The target was a bacterial cysteine-rich CPCC domain-containing protein.

Target sequence: MYPCQCCGYLTLGENTRDTYEICDVCFWEDDVVQNYDPNFSGGANDPSLNDAKNNYIKYKVADKKNKKFVRNPYSHEIPKK

Starting antibody Fv, with each chain numbered sequentially: VH: QVQLVQSGAEVKKPGSSVKVSCKVSGGTQRKYPINWVRQAPGQGLEWMGRIVSVPESGNYAQKFQGRVTITADESTSTAYMELSSLRSEDTAVYYCARPRGRGQYPIWGQGTMVTVSS VL: DIQMTQSPSSLSASVGDRVTITCQASQDLPIFVNWYQHKPGKAPNLLISDSSNLVTGVPSRFSGSGSGTHFTFTISSLQPEDIATYYCQHPLDKDPGTFGQGTKLEIK

Predicted starting complex, target first:
């Protein structure tokens, strides 16, 4: 399992970045353009990566419209120090 | 290995609708968008839209807005593209495609020929 | 939307020729393009990723390069099985301009 670029939890199954895989915790879609340019809005995700990170801090979701679909991370999804 | 398997060829009359299915096998549809692309005879590849199954959310090219509905059924790992008010220029091969790494589409369905004729 | 314009739209070449196809983006791309081969009756086939990376199993006569707005695809020695239409593709999601218009390649 690999970390989501938005929330940091180990929710992605592929071992490469930029796969378009959707994080089950925050619902960030792993878009290559938005990962490369974290201020780029309007890709696979409406908010930019930086805006999505702020949304996650405030609302526990990458994009507020997806709020009802998110979940808390499982213990195995939390990166170990 | 992930495969995309599409429904069979269809012949339709102008004014009718077609619904093409795209089943994901060897993987899960839920975690990835499914894109729909078509090619009319003598034309290039034309992106039509995409679907994410959870939350179910479709995005459509402006050209098809109002005529296309792209849906997904997570329980069967199947995406659907329905095109209504068919015209002869909608005669094309319709593909579904799934992204993998670096914004590319290495995984395509086999294509579904839709012929619109009277 | 970012439009991709390929040149030429069609070309005819002999077996053994070096073939070059270009792709111009309407704006600077933040990253790269991908290249596909599409033969009648088959699904599109990815040949080059990340502008220059040869996909596993693709013959080494295929190559790509470029950055910014200008990208090049080359077949070093054309083979009869290379008859196809070739497409560049930018990776910006939800953009209907993601594919170039295609370059139809024929053998003389």
């Amino acid at each position: 399992m690999y970390p989501c670029q938005c929330c940091g939890y180990l929710t992605l199954g592929e071992n490469t970045r930029d796969t378009y895989e959707i994080c089950d915790v925050c619902f960030w879609e792993d878009d290559v353009v938005q990962n490369y340019d974290p201020n780029f809005s309007g890709g696979a995700n409406d908010p930019s990566l930086n805006d999505a990170k702020n949304n996650y801090i405030k609302y526990k979701v990458a994009d507020k419209k997806n709020k009802k679909f998110v979940r808390n991370p499982y213990s195995h999804e939390i990166p170990k120090k | 290995q992930v495969q995309l398997v599409q429904s069979g060829a269809e012949v339709k009359k102008p004014g009718s609708s077609v619904k093409v299915s795209c089943k994901v096998s060897g993987g899960t549809q839920r975690k990835y968008p499914i894109n729909w692309v078509r090619q009319a005879p003598g034309q290039g590849l034309e992106w039509m839209g995409r679907i994410v199954s959870v939350p179910e959310s479709g995005n459509y090219a402006q050209k098809f807005q109002g005529r296309v509905t792209i849906t997904a059924d997570e329980s069967t790992s199947t995406a659907y593209m329905e095109l209504s008010s068919l015209r002869s220029e909608d005669t094309a091969v319709y593909y579904c495609a799934r992204p993998r790494g670096r914004g590319q589409y290495p995984i395509w369905g086999q294509g579904t020929m839709v012929t619109v004729s009277s | 939307d970012i439009q991709m314009t390929q040149s030429p739209s069609s070309l005819s070449a002999s077996v053994g020729d070096r073939v070059t196809i270009t792709c111009q983006a309407s704006q600077d791309l933040p990253i790269f393009v991908n290249w596909y081969q599409h033969k009648p009756g088959k699904a599109p086939n990815l040949l080059i990723s990340d502008s220059s990376n040869l996909v596993t199993g693709v013959p080494s006569r295929f190559s790509g390069s470029g950055s910014g707005t200008h990208f090049t695809f080359t077949i070093s020695s054309l083979q009869p099985e290379d008859i196809a239409t070739y497409y560049c593709q930018h990776p910006l999601d939800k953009d209907p301009g993601t594919f170039g218009q295609g370059t139809k390649l024929e053998i003389k």

All structures and binding outcomes here were predicted by computer, and none was measured.

Round 1 tested heavy R50→L/R102→G. Heavy R50, in CDR-H2, formed a salt bridge with target E29, while heavy R102, in CDR-H3, held target D18 through a salt bridge and a backbone hydrogen bond. When the pair was introduced, predicted binding was greatly weakened. No reliable pose emerged. Losing positive charge opposite an acidic surface was a plausible cause, though the two mutations could not be separated. The starting design remained the current lead.

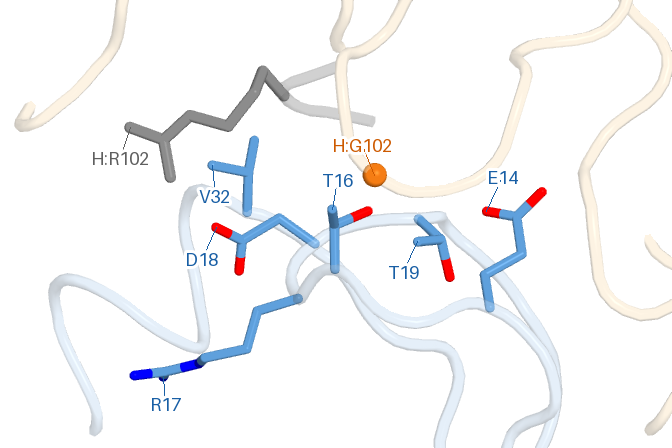
Heavy R102→G laid onto the earlier pose near target E14, R17, D18 and T19, with the old side chain gray, the new one orange and target residues blue. The close-ups each come from a single predicted structure, whose polar contacts are dashed; the text counts only contacts that most of the models share.

Round 2 tested heavy Y32→F in CDR-H1. The tyrosine hydrogen-bonded to target E14 and packed against target T19, Y20 and E21. The mutation was expected to improve binding, and it became the current lead. Phenylalanine kept the packing without the hydrogen bond, and light P30 traded a bond to target Y36 for contact with target V33. The ring apparently did the useful work, while the hydroxyl may not have repaid the cost of shedding its water.

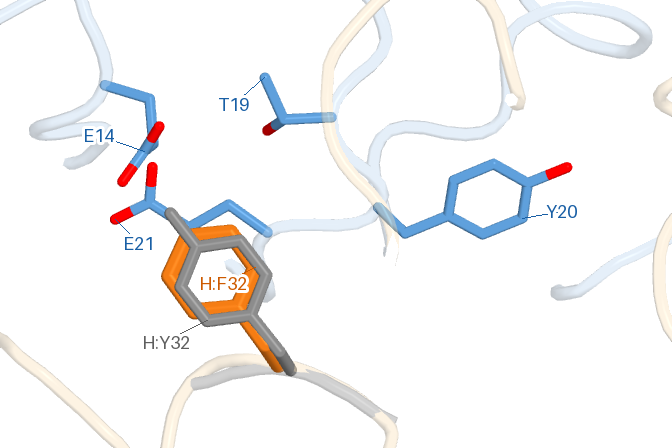
Heavy Y32→F beside target E14, T19, Y20 and E21.

Round 3 tested heavy R50→Y, placing an aromatic ring where arginine had paired with target E29. What this variant did to predicted binding was reduce it sharply, and it was discarded. The model could not place it with confidence. Tyrosine could offer a hydrogen bond but no positive charge, which suggested that the salt bridge mattered.

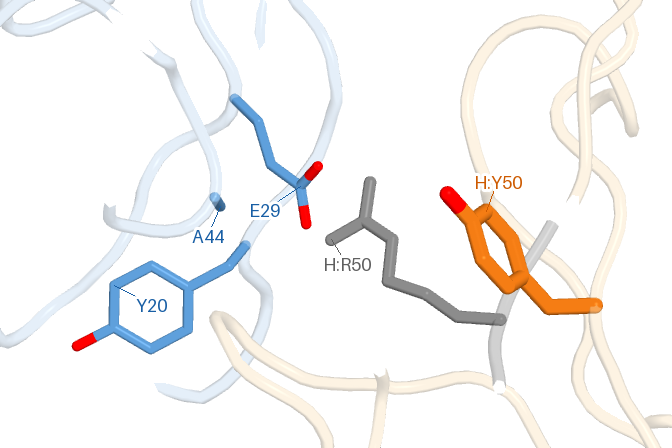
Heavy R50→Y near target Y20, E29 and A44.

Round 4 tested heavy F32→L/V54→I. Heavy F32 lay against target T19, Y20 and E21, and heavy V54, in CDR-H2, touched target F27. When these mutations entered the current lead, modelled binding was far weaker, and both were dropped. There was no dependable pose to inspect. Leucine may have been a poor substitute for a flat ring, or isoleucine may have crowded its site.

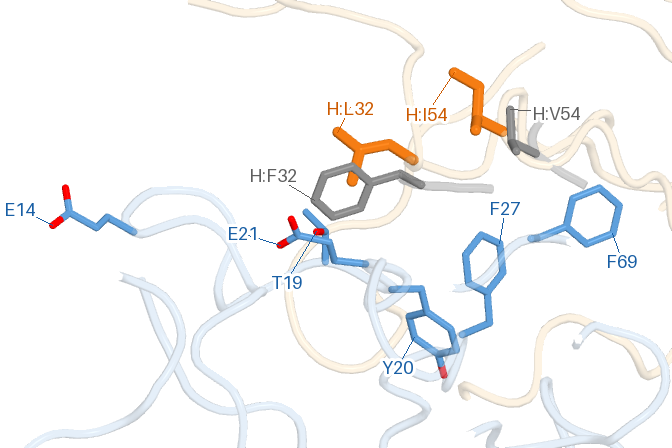
Heavy F32→L/V54→I with target E14, T19, Y20, E21, F27 and F69.

Round 5 tested heavy P99→R/light F32→W. The CDR-H3 proline rested on target Y20, and the CDR-L1 phenylalanine on target V32. The pair was expected to weaken binding and was not kept. Both new residues retained those partners, but light P91 lost its backbone hydrogen bond to target Y20, and heavy V54 and light P30 lost packing. Added bulk at either site may have nudged the chains out of position.

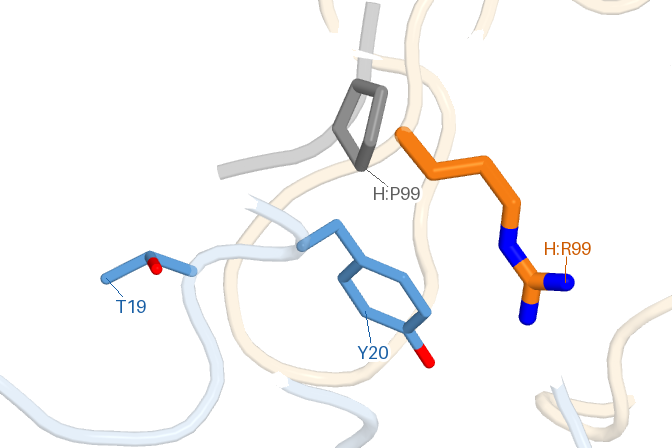
Heavy P99→R near target T19 and Y20.

Round 6 tested light G97→W, at a CDR-L3 position with no lasting target contact. The variant did essentially nothing to predicted binding, so the current lead stood. Tryptophan found no steady partner either, and small losses of contact at heavy F32 and light K94 had little apparent effect. A large side chain seemed to offer nothing if it did not engage the target.

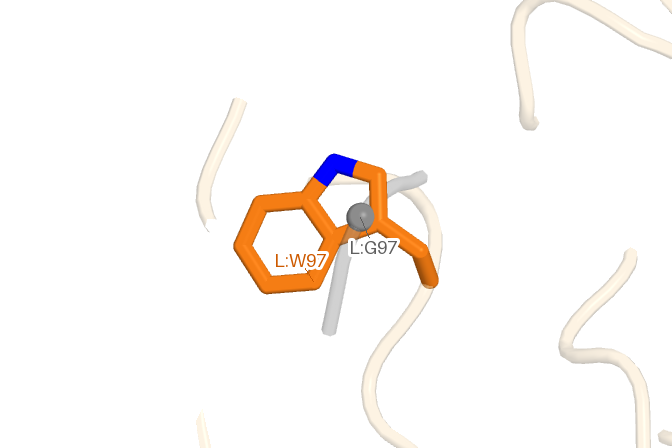
Light G97→W, with no target residue close enough to draw.

Round 7 tested heavy R50→N, again at the partner of target E29. With asparagine introduced, computed binding was greatly weakened, and the arginine stayed. Once more no trustworthy pose was found. An aromatic residue and a small polar one had each fared badly on their own, so the site probably needed arginine's charge, its reach, or both.

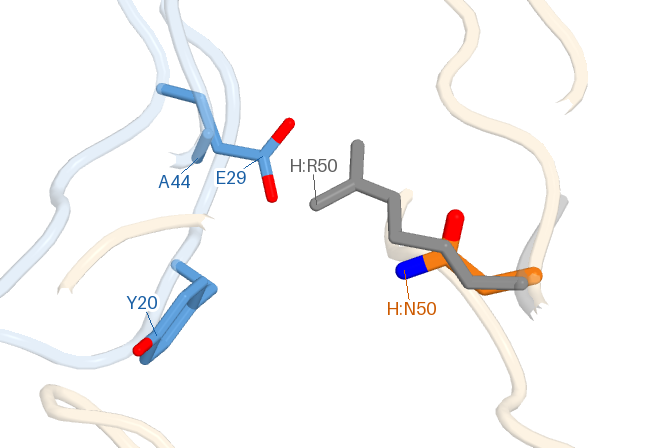
Heavy R50→N laid onto the earlier pose near target Y20, E29 and A44.

Round 8 tested heavy R100→G in CDR-H3. In the current lead, this arginine made a salt bridge with target E14. The mutation was expected to improve binding and was carried forward. Glycine only grazed target D18 and T19, so new contacts did not explain the gain. Perhaps it let the loop settle more comfortably, and the salt bridge had been worth less than the cost of holding a long, flexible side chain still.

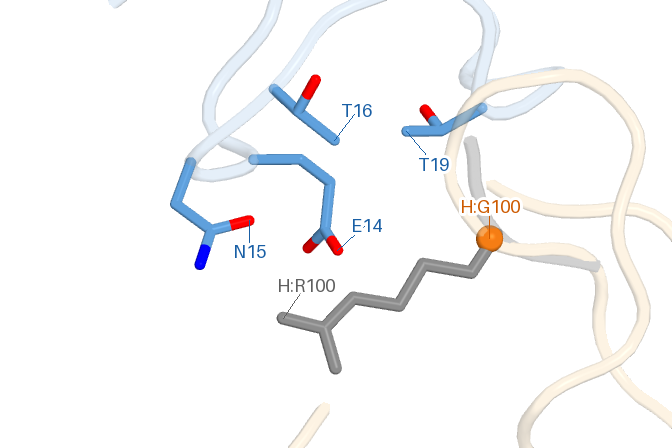
Heavy R100→G near target E14, N15, T16 and T19.

Round 9 tested heavy P55→T/light P30→V. The CDR-H2 proline packed against target F27, N66 and F69, whereas the CDR-L1 proline only brushed target Y36. What the variant did to predicted binding was improve it, and both mutations joined the current lead. Threonine kept target F27 and F69, and valine had no steady contact. Light K94 picked up a salt bridge with target D46, while heavy P33 left target E29. Releasing a proline's backbone constraint may have helped, but neither mutation could be credited alone.

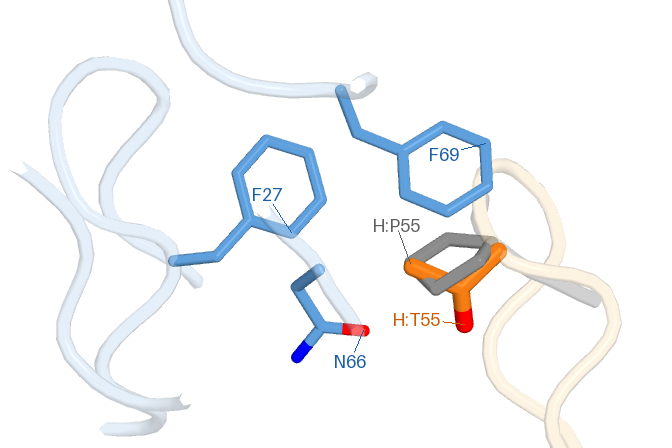
Heavy P55→T beside target F27, N66 and F69.

Round 10 tested heavy K31→N in CDR-H1. This lysine formed salt bridges with target E21 and D24, packed on target E21, and hydrogen-bonded to the backbone of target T11 and I22. When asparagine was introduced, predicted binding was weakened, so lysine was retained. Asparagine kept the bonds to target I22 and hydrogen-bonded to target D24, but lost target T11 and E21. A short, neutral amide apparently could not replace a long cation between acidic side chains.

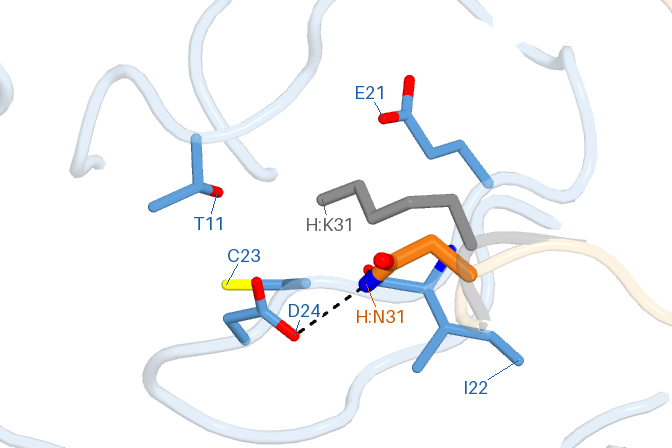
Heavy K31→N among target T11, E21, I22, C23 and D24.

Round 11 tested light S51→A, at a CDR-L2 residue with no steady hold on the target. The mutation was expected to weaken binding and was set aside. Alanine made no lasting contact either, but heavy R102 lost its salt bridge with target D18, and packing on target Y36 passed from light I31 to its neighbors. Any effect was presumably indirect, perhaps because the serine hydroxyl had supported nearby loops.

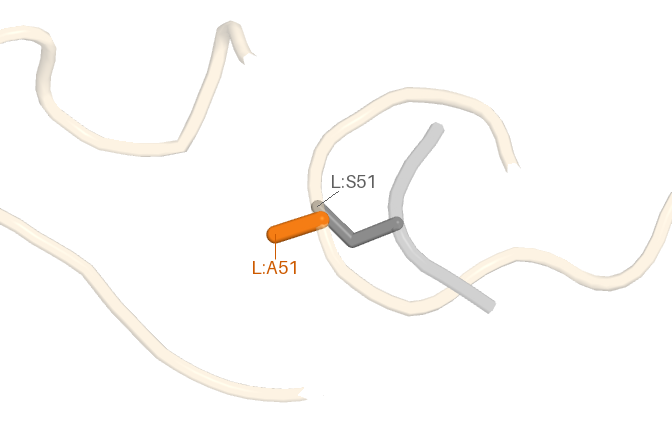
Light S51→A, with no target residue within drawing range.

Round 12 tested heavy G103→M. This CDR-H3 glycine lay just within reach of target D18 and Y20. The variant left predicted binding essentially unchanged and was not adopted. Methionine did not engage the target steadily, although heavy R102 gained packing on target D18 and heavy Q104 a hydrogen bond to target Y20. The loop seemed to accommodate the side chain without profiting from it.

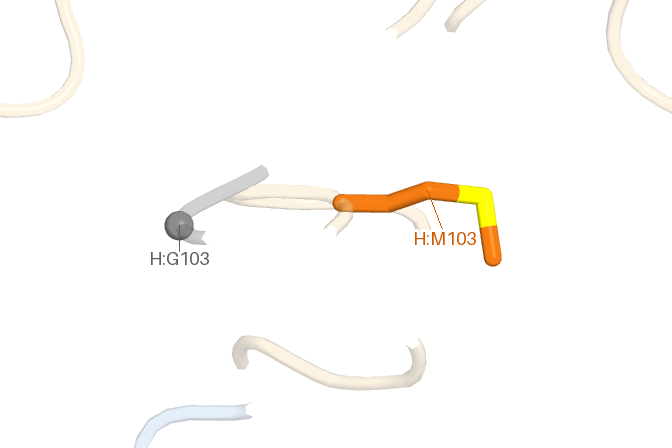
Heavy G103→M, with the old binder laid onto the new pose and no target residue near enough to draw.

Round 13 tested heavy F32→P/T55→N. By now the phenylalanine covered target E14, T19, Y20 and E21, while the threonine touched target F27 and F69. When both were replaced, modelled binding fell steeply, and the variant was dropped. Asparagine kept the aromatic partners and added a hydrogen bond to target N66. Proline reached only target Y20, and the adjacent heavy K31 lost target T11 and E21. This pointed toward disruption of CDR-H1, although the proline was not tested alone.

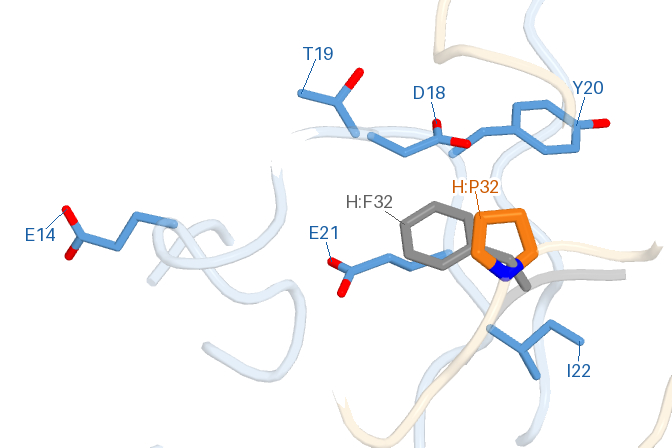
Heavy F32→P near target E14, D18, T19, Y20, E21 and I22.

Round 14 tested heavy K31→N/light D95→S. The lysine still engaged target T11, E21, I22 and D24, whereas the CDR-L3 aspartate had no steady partner. The pair was expected to weaken binding and was not kept. Asparagine again held only target I22 and D24, and serine made no lasting contact. As in round 10, light D93 and K94 loosened their hold on target A44. Losing the lysine was probably enough to explain the result.

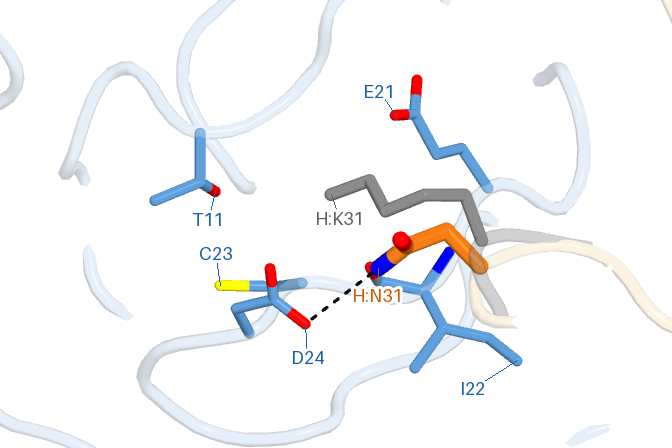
Heavy K31→N with target T11, E21, I22, C23 and D24.

Round 15 tested light P91→V/G97→W, both in CDR-L3. The proline packed on target V32 and V33 and hydrogen-bonded through its backbone to target Y20, while the glycine had no regular contact. What this variant did to predicted binding was reduce it, so the current lead stood. Valine barely reached the proline's partners, and tryptophan again found none. Since light G97→W alone had been neutral in an earlier lead, the likelier cause was losing a proline that shaped the loop for these contacts.

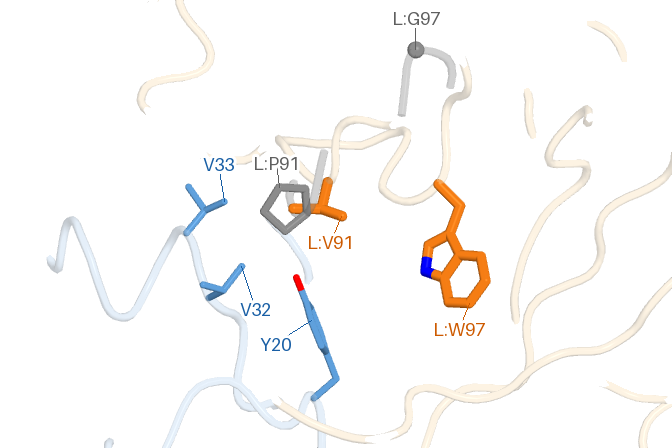
Light P91→V/G97→W with target Y20, V32 and V33.

The best design overall came from round 9 and carried heavy Y32→F/P55→T/R100→G and light P30→V. It had a confidently modelled interface and was predicted to bind far better than the starting antibody.

Final sequence: VH: QVQLVQSGAEVKKPGSSVKVSCKVSGGTQRKFPINWVRQAPGQGLEWMGRIVSVTESGNYAQKFQGRVTITADESTSTAYMELSSLRSEDTAVYYCARPGGRGQYPIWGQGTMVTVSS VL: DIQMTQSPSSLSASVGDRVTITCQASQDLVIFVNWYQHKPGKAPNLLISDSSNLVTGVPSRFSGSGSGTHFTFTISSLQPEDIATYYCQHPLDKDPGTFGQGTKLEIK

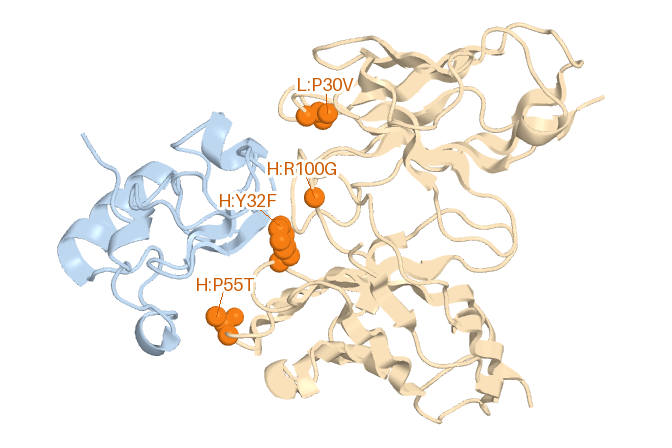
The final complex, with the target pale blue, the binder pale orange and side chains that differ from the start shown as orange spheres.

The predictions favored long, positive side chains at particular acidic sites: arginine at heavy 50 for target E29, and lysine at heavy 31 for target E21 and D24. Heavy R30, heavy R102 and light K94 also paired with target D24, D18 and D46, respectively, though none was tested alone. Not every salt bridge was useful, since glycine was preferred to arginine at heavy 100.

Around these charges, the models favored close packing. Phenylalanine suited heavy 32, over target T19, Y20 and E21, and prolines at heavy 99 and light 91 met target Y20. Compact heavy V54 and T55 lay against target F27 and F69, while light I31, F32 and L92 covered the hydrophobic patch of target V32, V33, Y36 and F40.

The predictions argued against neutral replacements at heavy 31 and 50 and against alanine at light 51. Less firmly, because these came from paired mutations, they discouraged removing the aromatic ring at heavy 32, replacing light P91, or enlarging heavy 99 and light 32 together. Extra bulk at heavy 103 or light 97 brought no predicted benefit.